# Nanobody design against a Bifidobacterium transcriptional regulator

Target, a transcriptional regulator from Bifidobacterium (possibly a single domain of it): MSNMKRWLHEEGISYSKLASTLHQTASNISNKVNGITQWQQQDLLQLNKIYGLSADFVIGLPNSKENLEVFTR

Starting nanobody (both chains are numbered sequentially): QVQLQESGGGSVQAGGSLRLSCVASGSTSSINKMDWYRQAPGKQRELVAGIFSNGHIEYGDFVKGRFTISRDNAKNTVYLQMDSLKPEDTAVYYCAASLIPTGDSFEKYWGHGTQVTVSS

Structure prediction before any mutation:
């Protein structure tokens, strides 16, 4: 389950509500949330502006500080 | 850790108003969203309203303009102004706070709830 799918579930935000907020279709949002299509730069900017989400969280990148800790420790 | 304390619940006649308050304490600088949820006996907990740290607001569909969420950032407090109350608004109202998500983690904290009773 993607970070976005878990987050939307936990915060009670439907795909339709997110789609309305981002001016997209619910189908497009479902495809991005499920990893079928990619989040675009414009999506990442809006998700940060409206919901405070980092691009790393939305695309599922591991925490860069955690990665450094694994390599150095 | 975030601790949440609700207040302002009580009994009111249909058509009346109540104002709920929720004060957050503890590690509050990472709070991304504060919410009001409600749960009536035998029903699922449902979102009433939420406010993000940047001011974006979302309401549950049933609210239909009767409730207003607001925030006082200086006091780490969110409010729910409830107007034109109906008996079906009778429920326990819960405050929740969600932290800024990082990596694979995000955390949500819950208050103990405050009872709202609306009689006809």
């Amino acid at each position: 389950m993607s970070n976005m799918k878990r987050w939307l579930h936990e915060e009670g935000i439907s795909y339709s509500k997110l789609a309305s907020t981002l001016h997209q279709t619910a189908s497009n949002i479902s495809n991005k949330v499920n990893g079928i299509t990619q989040w675009q730069q414009q999506d990442l900017l809006q998700l940060n502006k409206i919901y405070g989400l980092s691009a790393d969280f939305v695309i599922g990148l591991p925490n860069s500080k955690e990665n450094l800790e694994v390599f150095t420790r | 850790q975030v601790q949440l304390q609700e207040s302002g619940g009580g009994s009111v006649q249909a058509g009346g108003s109540l104002r709920l308050s929720c004060v957050a304490s503890g590690s509050t600088s990472s709070i991304n969203k504060m919410d009001w949820y409600r749960q009536a006996p035998g029903k699922q907990r449902e979102l009433v309203a939420g406010i993000f740290s940047n001011g974006h607001i979302e309401y549950g569909d049933f609210v239909k303009g009767r409730f207003t969420i607001s925030r006082d950032n200086a006091k780490n407090t969110v409010y729910l102004q409830m107007d034109s109350l109906k008996p079906e608004d009778t429920a326990v109202y819960y405050c929740a706070a969600s932290l800024i998500p990082t990596g694979d983690s995000f955390e949500k904290y819950w208050g103990h709830g405050t009872q709202v009773t609306v009689s006809s």

All structures and binding effects described here were computed, and none was measured.

## Round 1: N32L/F52L

The calculation disfavored N32L/F52L relative to the starting design, which remained the parent. In CDR1, Asn32 had hydrogen-bonded to the backbone of target Tyr51, which a leucine side chain cannot do. In CDR2, Phe52 had rested against target Trp7 and Tyr51, whereas Leu52 kept only Tyr51. Either loss may have contributed.

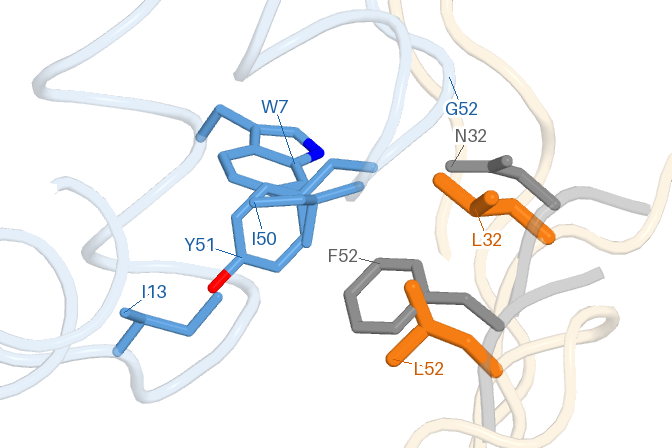
N32L/F52L near target Trp7 and Tyr51, with old side chains in gray, new ones in orange and target residues in blue. Each close-up shows one of several predicted models, with close polar atoms joined by dashes; the text counts only contacts that most of the models share.

## Round 2: N54T/D104S

N54T/D104S was favored by the calculation and became the parent. In CDR2, Asn54 had hydrogen-bonded to the backbone of target Lys49 and Ile50. Thr54 kept the Ile50 bond and also nestled against that residue, as suits a side chain with both a hydroxyl and a methyl group. In CDR3, Asp104 had only grazed target Asn3 and Arg6, while Ser104 bonded to Arg6 through its own backbone. The gain could have come from either replacement.

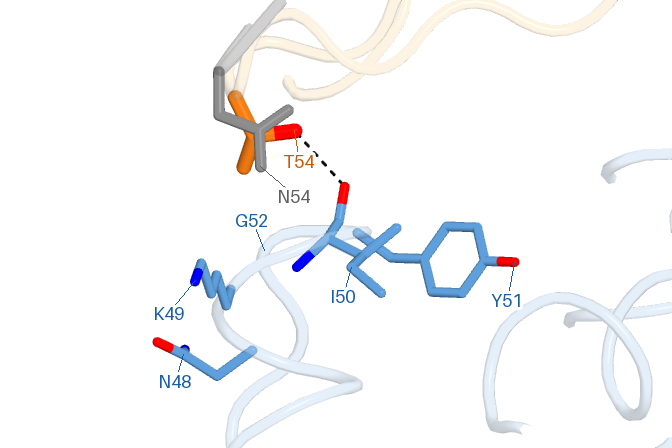
N54T beside target Lys49, Ile50 and Tyr51.

## Round 3: S98Y/F106W

S98Y/F106W, both in CDR3, was strongly disfavored and was discarded. Ser98 had hydrogen-bonded to target Glu11; Tyr98 leaned on Glu11 and bonded to the target's Glu10 backbone instead. Trp106 covered the same target residues as Phe106: Arg6, Trp7, Glu10 and Phe57. Binder Lys33 lost its bond to the Glu11 backbone and Lys108 its salt bridge to Glu11, suggesting that the added bulk disturbed the polar contacts on this helix.

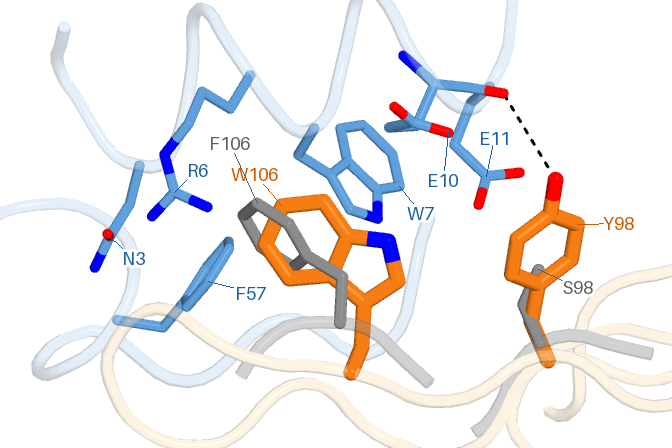
S98Y/F106W with target Arg6, Trp7, Glu10, Glu11 and Phe57.

## Round 4: F52D/T102R

The calculation strongly disfavored F52D/T102R, and the parent stood. The variant could not be placed reliably on the target, so its contacts are unknown. An aspartate would put a charge where Phe52 had met the rings of target Trp7 and Tyr51, a plausible penalty. Thr102 in CDR3 had made no lasting contact, but an effect of the arginine could not be excluded.

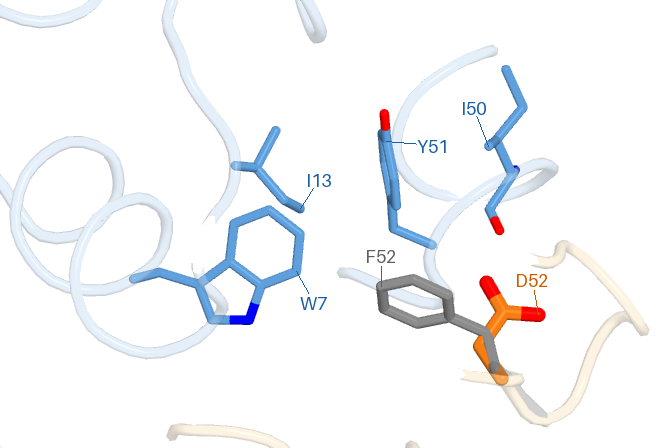
F52D laid onto the parent's pose, near target Trp7 and Tyr51.

## Round 5: K33R/P101L

K33R/P101L was disfavored and was not kept. Arg33 in CDR1 preserved the lysine's salt bridge and backbone hydrogen bond to target Glu11. In CDR3, Pro101 had sat against target Leu53 and Phe57, but Leu101 found no steady partner, and binder Gly103 lost its backbone bond to target Asn3. Hydrophobicity alone was apparently insufficient at 101, perhaps because proline's ring also shapes the loop.

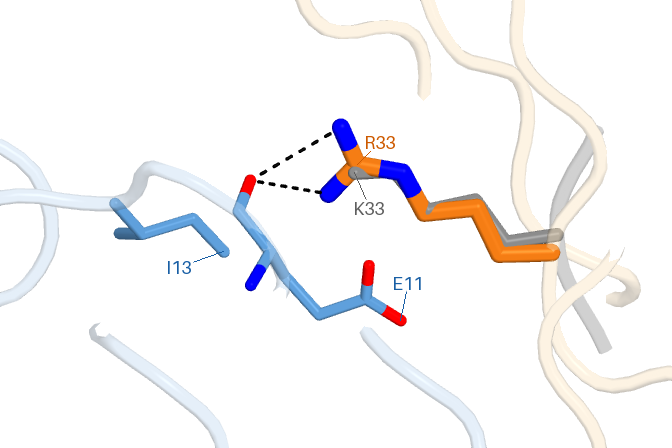
K33R beside target Glu11 and Ile13.

## Round 6: T54D/H56L

The CDR2 pair T54D/H56L was strongly disfavored by the calculation and was dropped. No dependable binding geometry emerged. In the parent, Thr54 had bonded to the backbone of target Ile50, and His56 had lain against Ile50 and Tyr51. Backbone carbonyls at the end of a helix would be poor partners for an aspartate, and leucine lacks histidine's flat ring, though both explanations are conjecture.

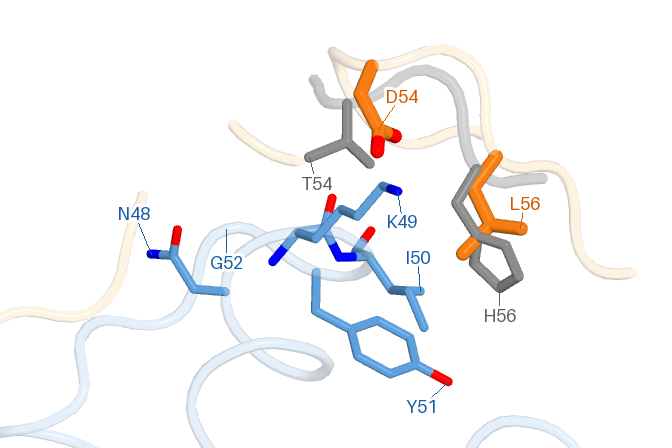
T54D/H56L with target Lys49, Ile50 and Tyr51.

## Round 7: S98F/S104E

With S98F/S104E the calculation again preferred the parent, disfavoring the variant. Phe98 lay against target Glu10 and Glu11 without serine's hydrogen bond, and binder Lys108 lost its bridge to Glu11. A nonpolar ring seems a poor match for these carboxylates. Glu104 gave up the backbone bond to target Arg6 and only brushed it, forming no salt bridge despite their opposite charges.

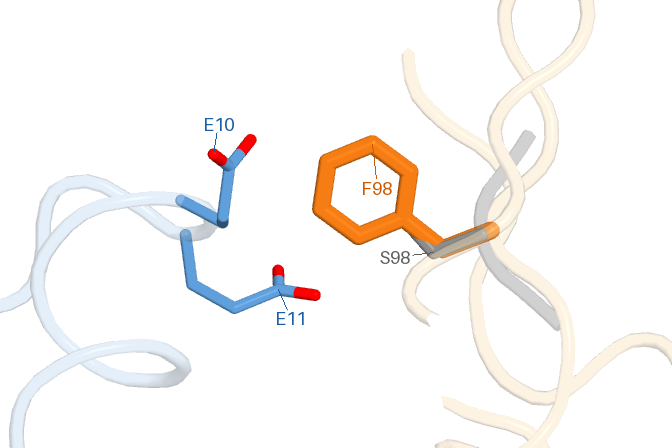
S98F beside target Glu10 and Glu11.

## Round 8: F52L/S98T

F52L/S98T was neither favored nor disfavored, so the parent was retained. Leu52 again touched target Tyr51 but not Trp7. Thr98 kept the hydroxyl bond to target Glu11 and added close contact with it, while binder Glu58 gained a hydrogen bond to Tyr51. Leucine was thus tolerable at 52 in this setting. That casts suspicion on N32L in round 1, although the backgrounds differed and gains here may have masked a cost.

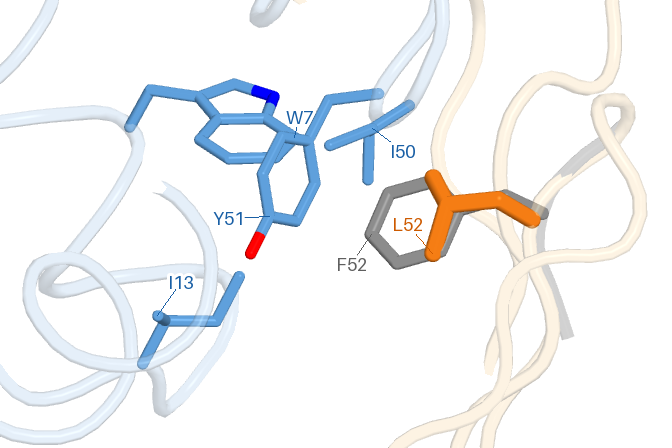
F52L near target Trp7, Ile50 and Tyr51.

## Round 9: F52M/P101M

The calculation strongly disfavored F52M/P101M, which was set aside. Its position on the target was too uncertain to assign contacts. The replacements removed the binder's Phe52 ring from target Trp7 and Tyr51 and its Pro101 ring from target Leu53 and Phe57. Flexible methionines may have been unable to hold the shape of these hydrophobic contacts.

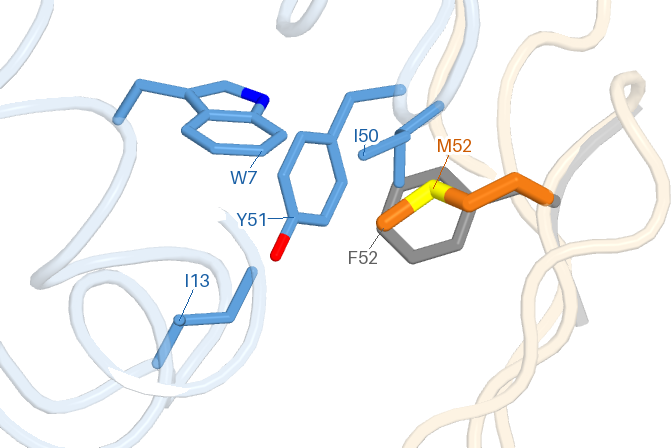
F52M near target Trp7, Ile50 and Tyr51.

## Round 10: F52Y/Y59I

F52Y/Y59I came out about level in the calculation and was not adopted. Tyr52 preserved the ring contacts with target Trp7 and Tyr51, and its hydroxyl reached target Glu11. Binder Ser98 and Lys33 lost their hydrogen bonds to Glu11, so the new bond looked more like an exchange than an addition. Also in CDR2, Ile59 lost the tyrosine's marginal contact with target Lys17, while binder Glu58 gained a salt bridge to it.

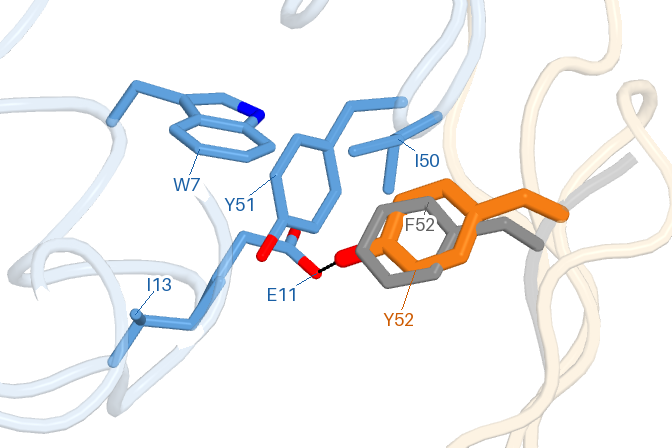
F52Y with target Trp7, Glu11 and Tyr51.

## Round 11: P101W/G103H

P101W/G103H was disfavored, leaving the parent in place. Despite its size, Trp101 made no persistent contact where proline had met target Leu53 and Phe57. His103 traded glycine's backbone bond to target Asn3 for contact with Asn63, in a target loop. Binder Ile100 moved against Phe57, which suggests that CDR3 rearranged without recovering its earlier fit.

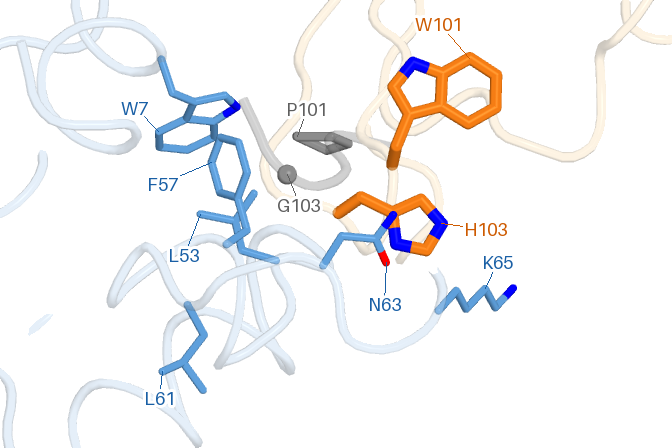
P101W/G103H with target Leu53, Phe57 and Asn63.

## Round 12: S53R/F106L

The calculation favored S53R/F106L, and it became the new parent. Position 53 in CDR2 had no steady target contact as either serine or arginine. Leu106 kept the phenylalanine's contacts with target Arg6, Trp7 and Phe57 but not Glu10, which now formed a salt bridge with binder Lys108. The smaller side chain may have made room for that pairing. Arg53 could also have helped through longer-range attraction to the target's acidic residues; the two were not tested separately.

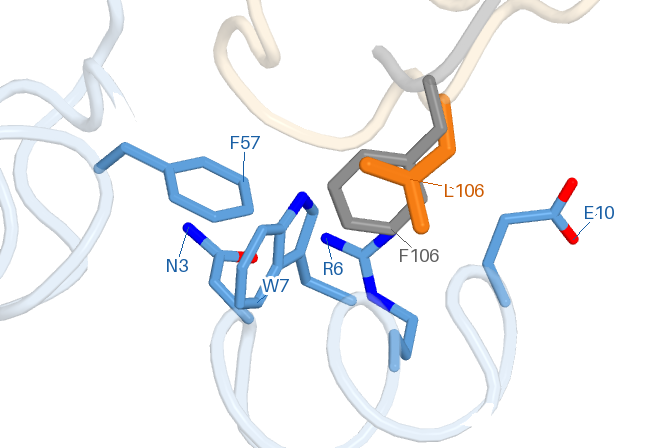
F106L with target Arg6, Trp7, Glu10 and Phe57.

## Round 13: T102Q/L106V

The calculation was essentially indifferent to T102Q/L106V, and the parent was unchanged. Gln102, like the threonine, only skimmed target Phe57 and Asn63. Val106 kept target Trp7 and Phe57 but exchanged Arg6 for Glu10, and the bridge from binder Lys108 to Glu10 disappeared. A shorter aliphatic residue apparently sufficed at 106, and that bridge did not seem essential.

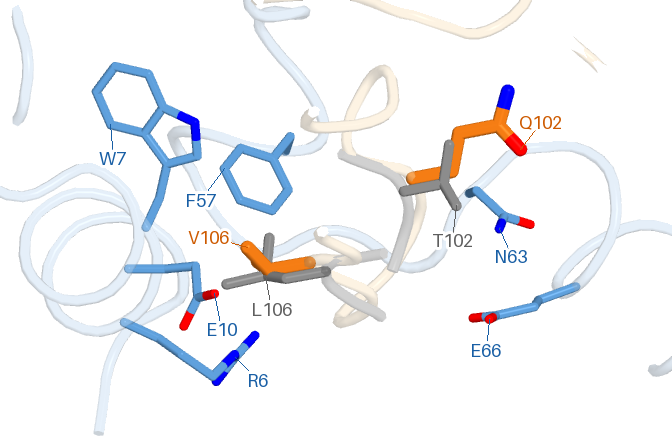
T102Q/L106V with target Trp7, Glu10, Phe57 and Asn63.

## Round 14: P101Y/G103I

P101Y/G103I was strongly disfavored and was not carried forward. Tyr101 kept proline's contacts with target Leu53 and Phe57 and added hydrogen bonds to Trp7 and Glu11. The backbone at 103 switched its bond from target Asn3 to Arg6, and the isoleucine touched target Pro62. Meanwhile, binder Ser98 lost its bond to Glu11 and Lys108 its bridge to Glu10. These exchanges do not readily explain so large a drop; replacing both proline and glycine may have strained the loop.

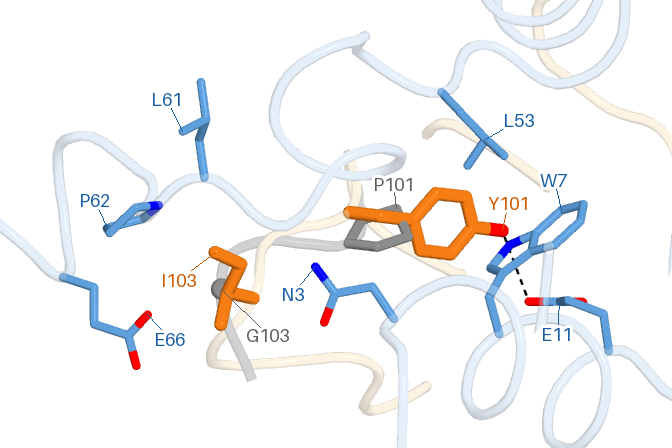
P101Y/G103I with target Asn3, Trp7, Glu11, Leu53 and Pro62.

## Round 15: F52I/S98M

Against the parent, F52I/S98M was strongly disfavored by the calculation and was discarded. Ile52 reached target Tyr51 but not Trp7. Met98 lay along target Glu10 and Glu11 without serine's hydrogen bond, and binder Lys108 lost its salt bridge. Leucine at 52 had lost Trp7 with no net cost in round 8, so the bulk of Met98 or the different branching of Ile52 seems a likelier cause than that lost contact alone.

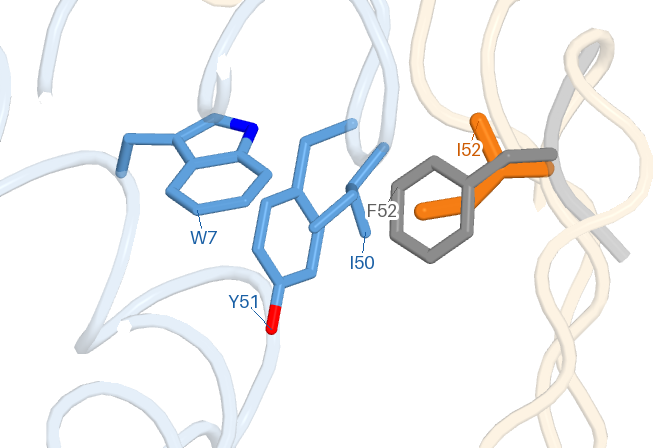
F52I near target Trp7, Ile50 and Tyr51.

## Round 16: S98Y/L106V

The calculation strongly disfavored S98Y/L106V, so the parent stayed. Tyr98 again swapped serine's bond to target Glu11 for one to the Glu10 backbone, pressing against both glutamates. Val106 touched target Trp7 and Glu10 but lost Arg6 and Phe57, and binder Lys108 lost its bridge. Because L106V had been tolerated in round 13, the tyrosine was the likelier culprit, consistent with limited room at 98.

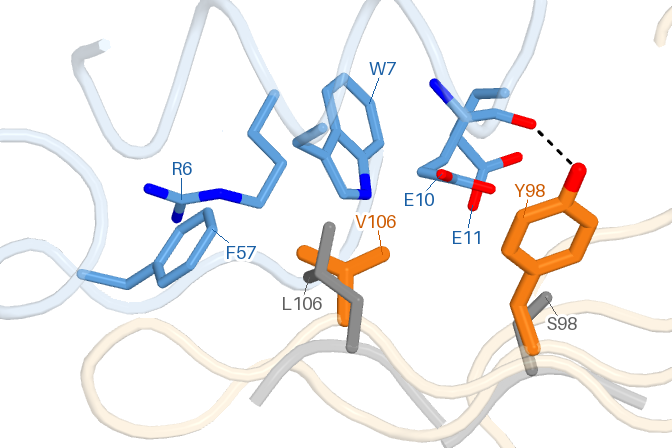
S98Y/L106V with target Trp7, Glu10, Glu11 and Phe57.

## Round 17: N32Q/K108R

N32Q/K108R was disfavored and was not retained. Gln32 kept asparagine's bond to the backbone of target Tyr51 and added one to Trp7. In CDR3, Arg108 bridged to both target Glu10 and Glu11, where lysine had paired with Glu10, and also bonded to the Glu10 backbone. The contacts do not account for the result: extra polar bonds did not translate into better predicted binding.

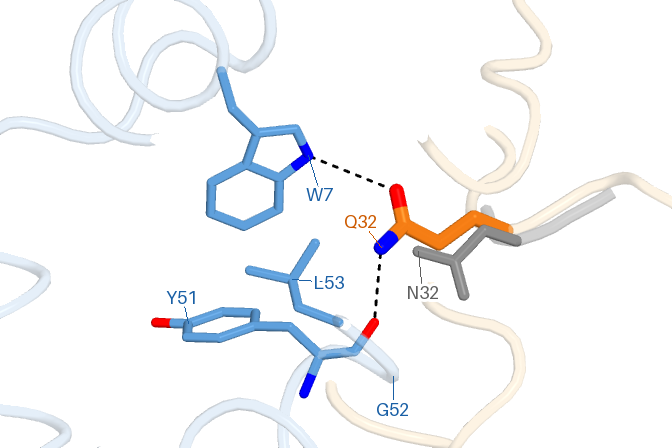
N32Q with target Trp7, Tyr51 and Gly52.

## Round 18: F52G/S105K

F52G/S105K was strongly disfavored by the calculation and was dropped. With no side chain, Gly52 lost the phenylalanine's hold on target Trp7 and Tyr51. Position 105 in CDR3 had no steady contact before or after the replacement. The vacated space beside the target's aromatic rings was the most plausible cause, though the lysine was not tested alone.

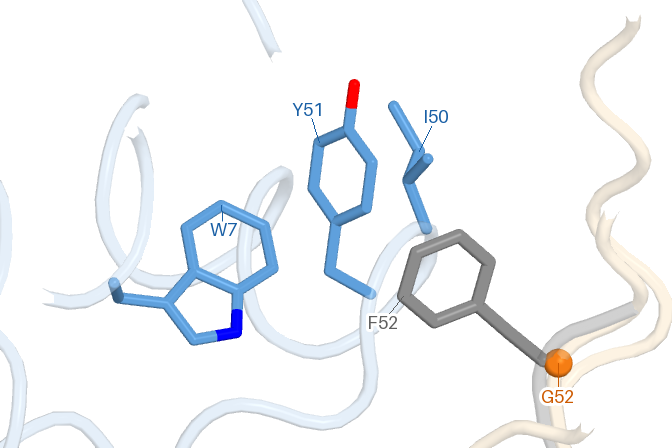
F52G near target Trp7, Ile50 and Tyr51.

## Round 19: Y59P/S105D

The calculation made little distinction between Y59P/S105D and the parent, which was kept. Neither position engaged the target consistently in either design, which may explain the tolerance. Binder Leu106 gained contact with target Glu10, and Gly103 lost its backbone bond to target Asn3, with no evident net effect.

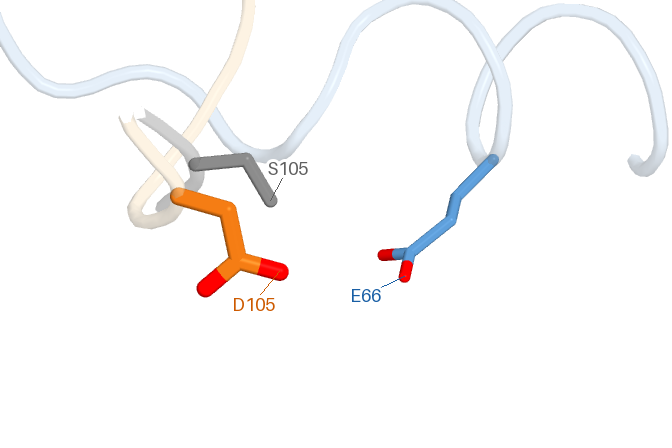
S105D with target Glu66.

## The resulting design

The best design was the one from round 12, carrying S53R/N54T/D104S/F106L. The calculation strongly favored it over the starting nanobody, and its interface was modelled with confidence.

Final sequence: QVQLQESGGGSVQAGGSLRLSCVASGSTSSINKMDWYRQAPGKQRELVAGIFRTGHIEYGDFVKGRFTISRDNAKNTVYLQMDSLKPEDTAVYYCAASLIPTGSSLEKYWGHGTQVTVSS

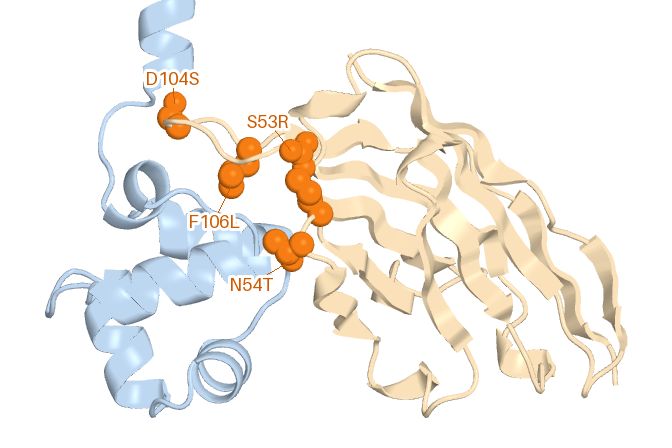
The whole final complex, with the target in pale blue, the binder in pale orange and the side chains that differ from the start as orange spheres.

## What the predictions favor for this target

The predictions favor a close hydrophobic fit to target Trp7, Tyr51, Leu53 and Phe57. Binder position 52 faced Trp7 and Tyr51, where phenylalanine was retained, tyrosine was tolerated and leucine was tolerated in one of its pairings. Variants with aspartate, glycine, methionine or isoleucine there fared much worse. Pro101 covered Leu53 and Phe57, and every variant replacing it was disfavored. At 106, leucine was part of a favored pair and valine could be tolerated, while tryptophan appeared only in a strongly disfavored one.

At target Glu10 and Glu11, the predictions favor a small hydroxyl residue at binder position 98, serine or threonine, with Lys33 and Lys108 supplying salt bridges. Tyrosine, phenylalanine and methionine at 98 are best avoided. Arginine at 33 or 108 brought no benefit in the pairs tested.

Around target Lys49 to Tyr51, the preferred design used neutral polar residues, Asn32 and Thr54, to bond to the backbone, with the His56 ring alongside. In CDR3, Gly103 and Ser104 reached target Asn3 and Arg6 through their backbones, and variants with larger residues there were disfavored. Binder positions 59, 102 and 105 lay at the margin and accepted some replacements.

Because replacements always came in pairs, these single-position preferences are inferences. Overall, the predictions favor compact side chains that preserve the existing fit over larger ones that simply add contacts.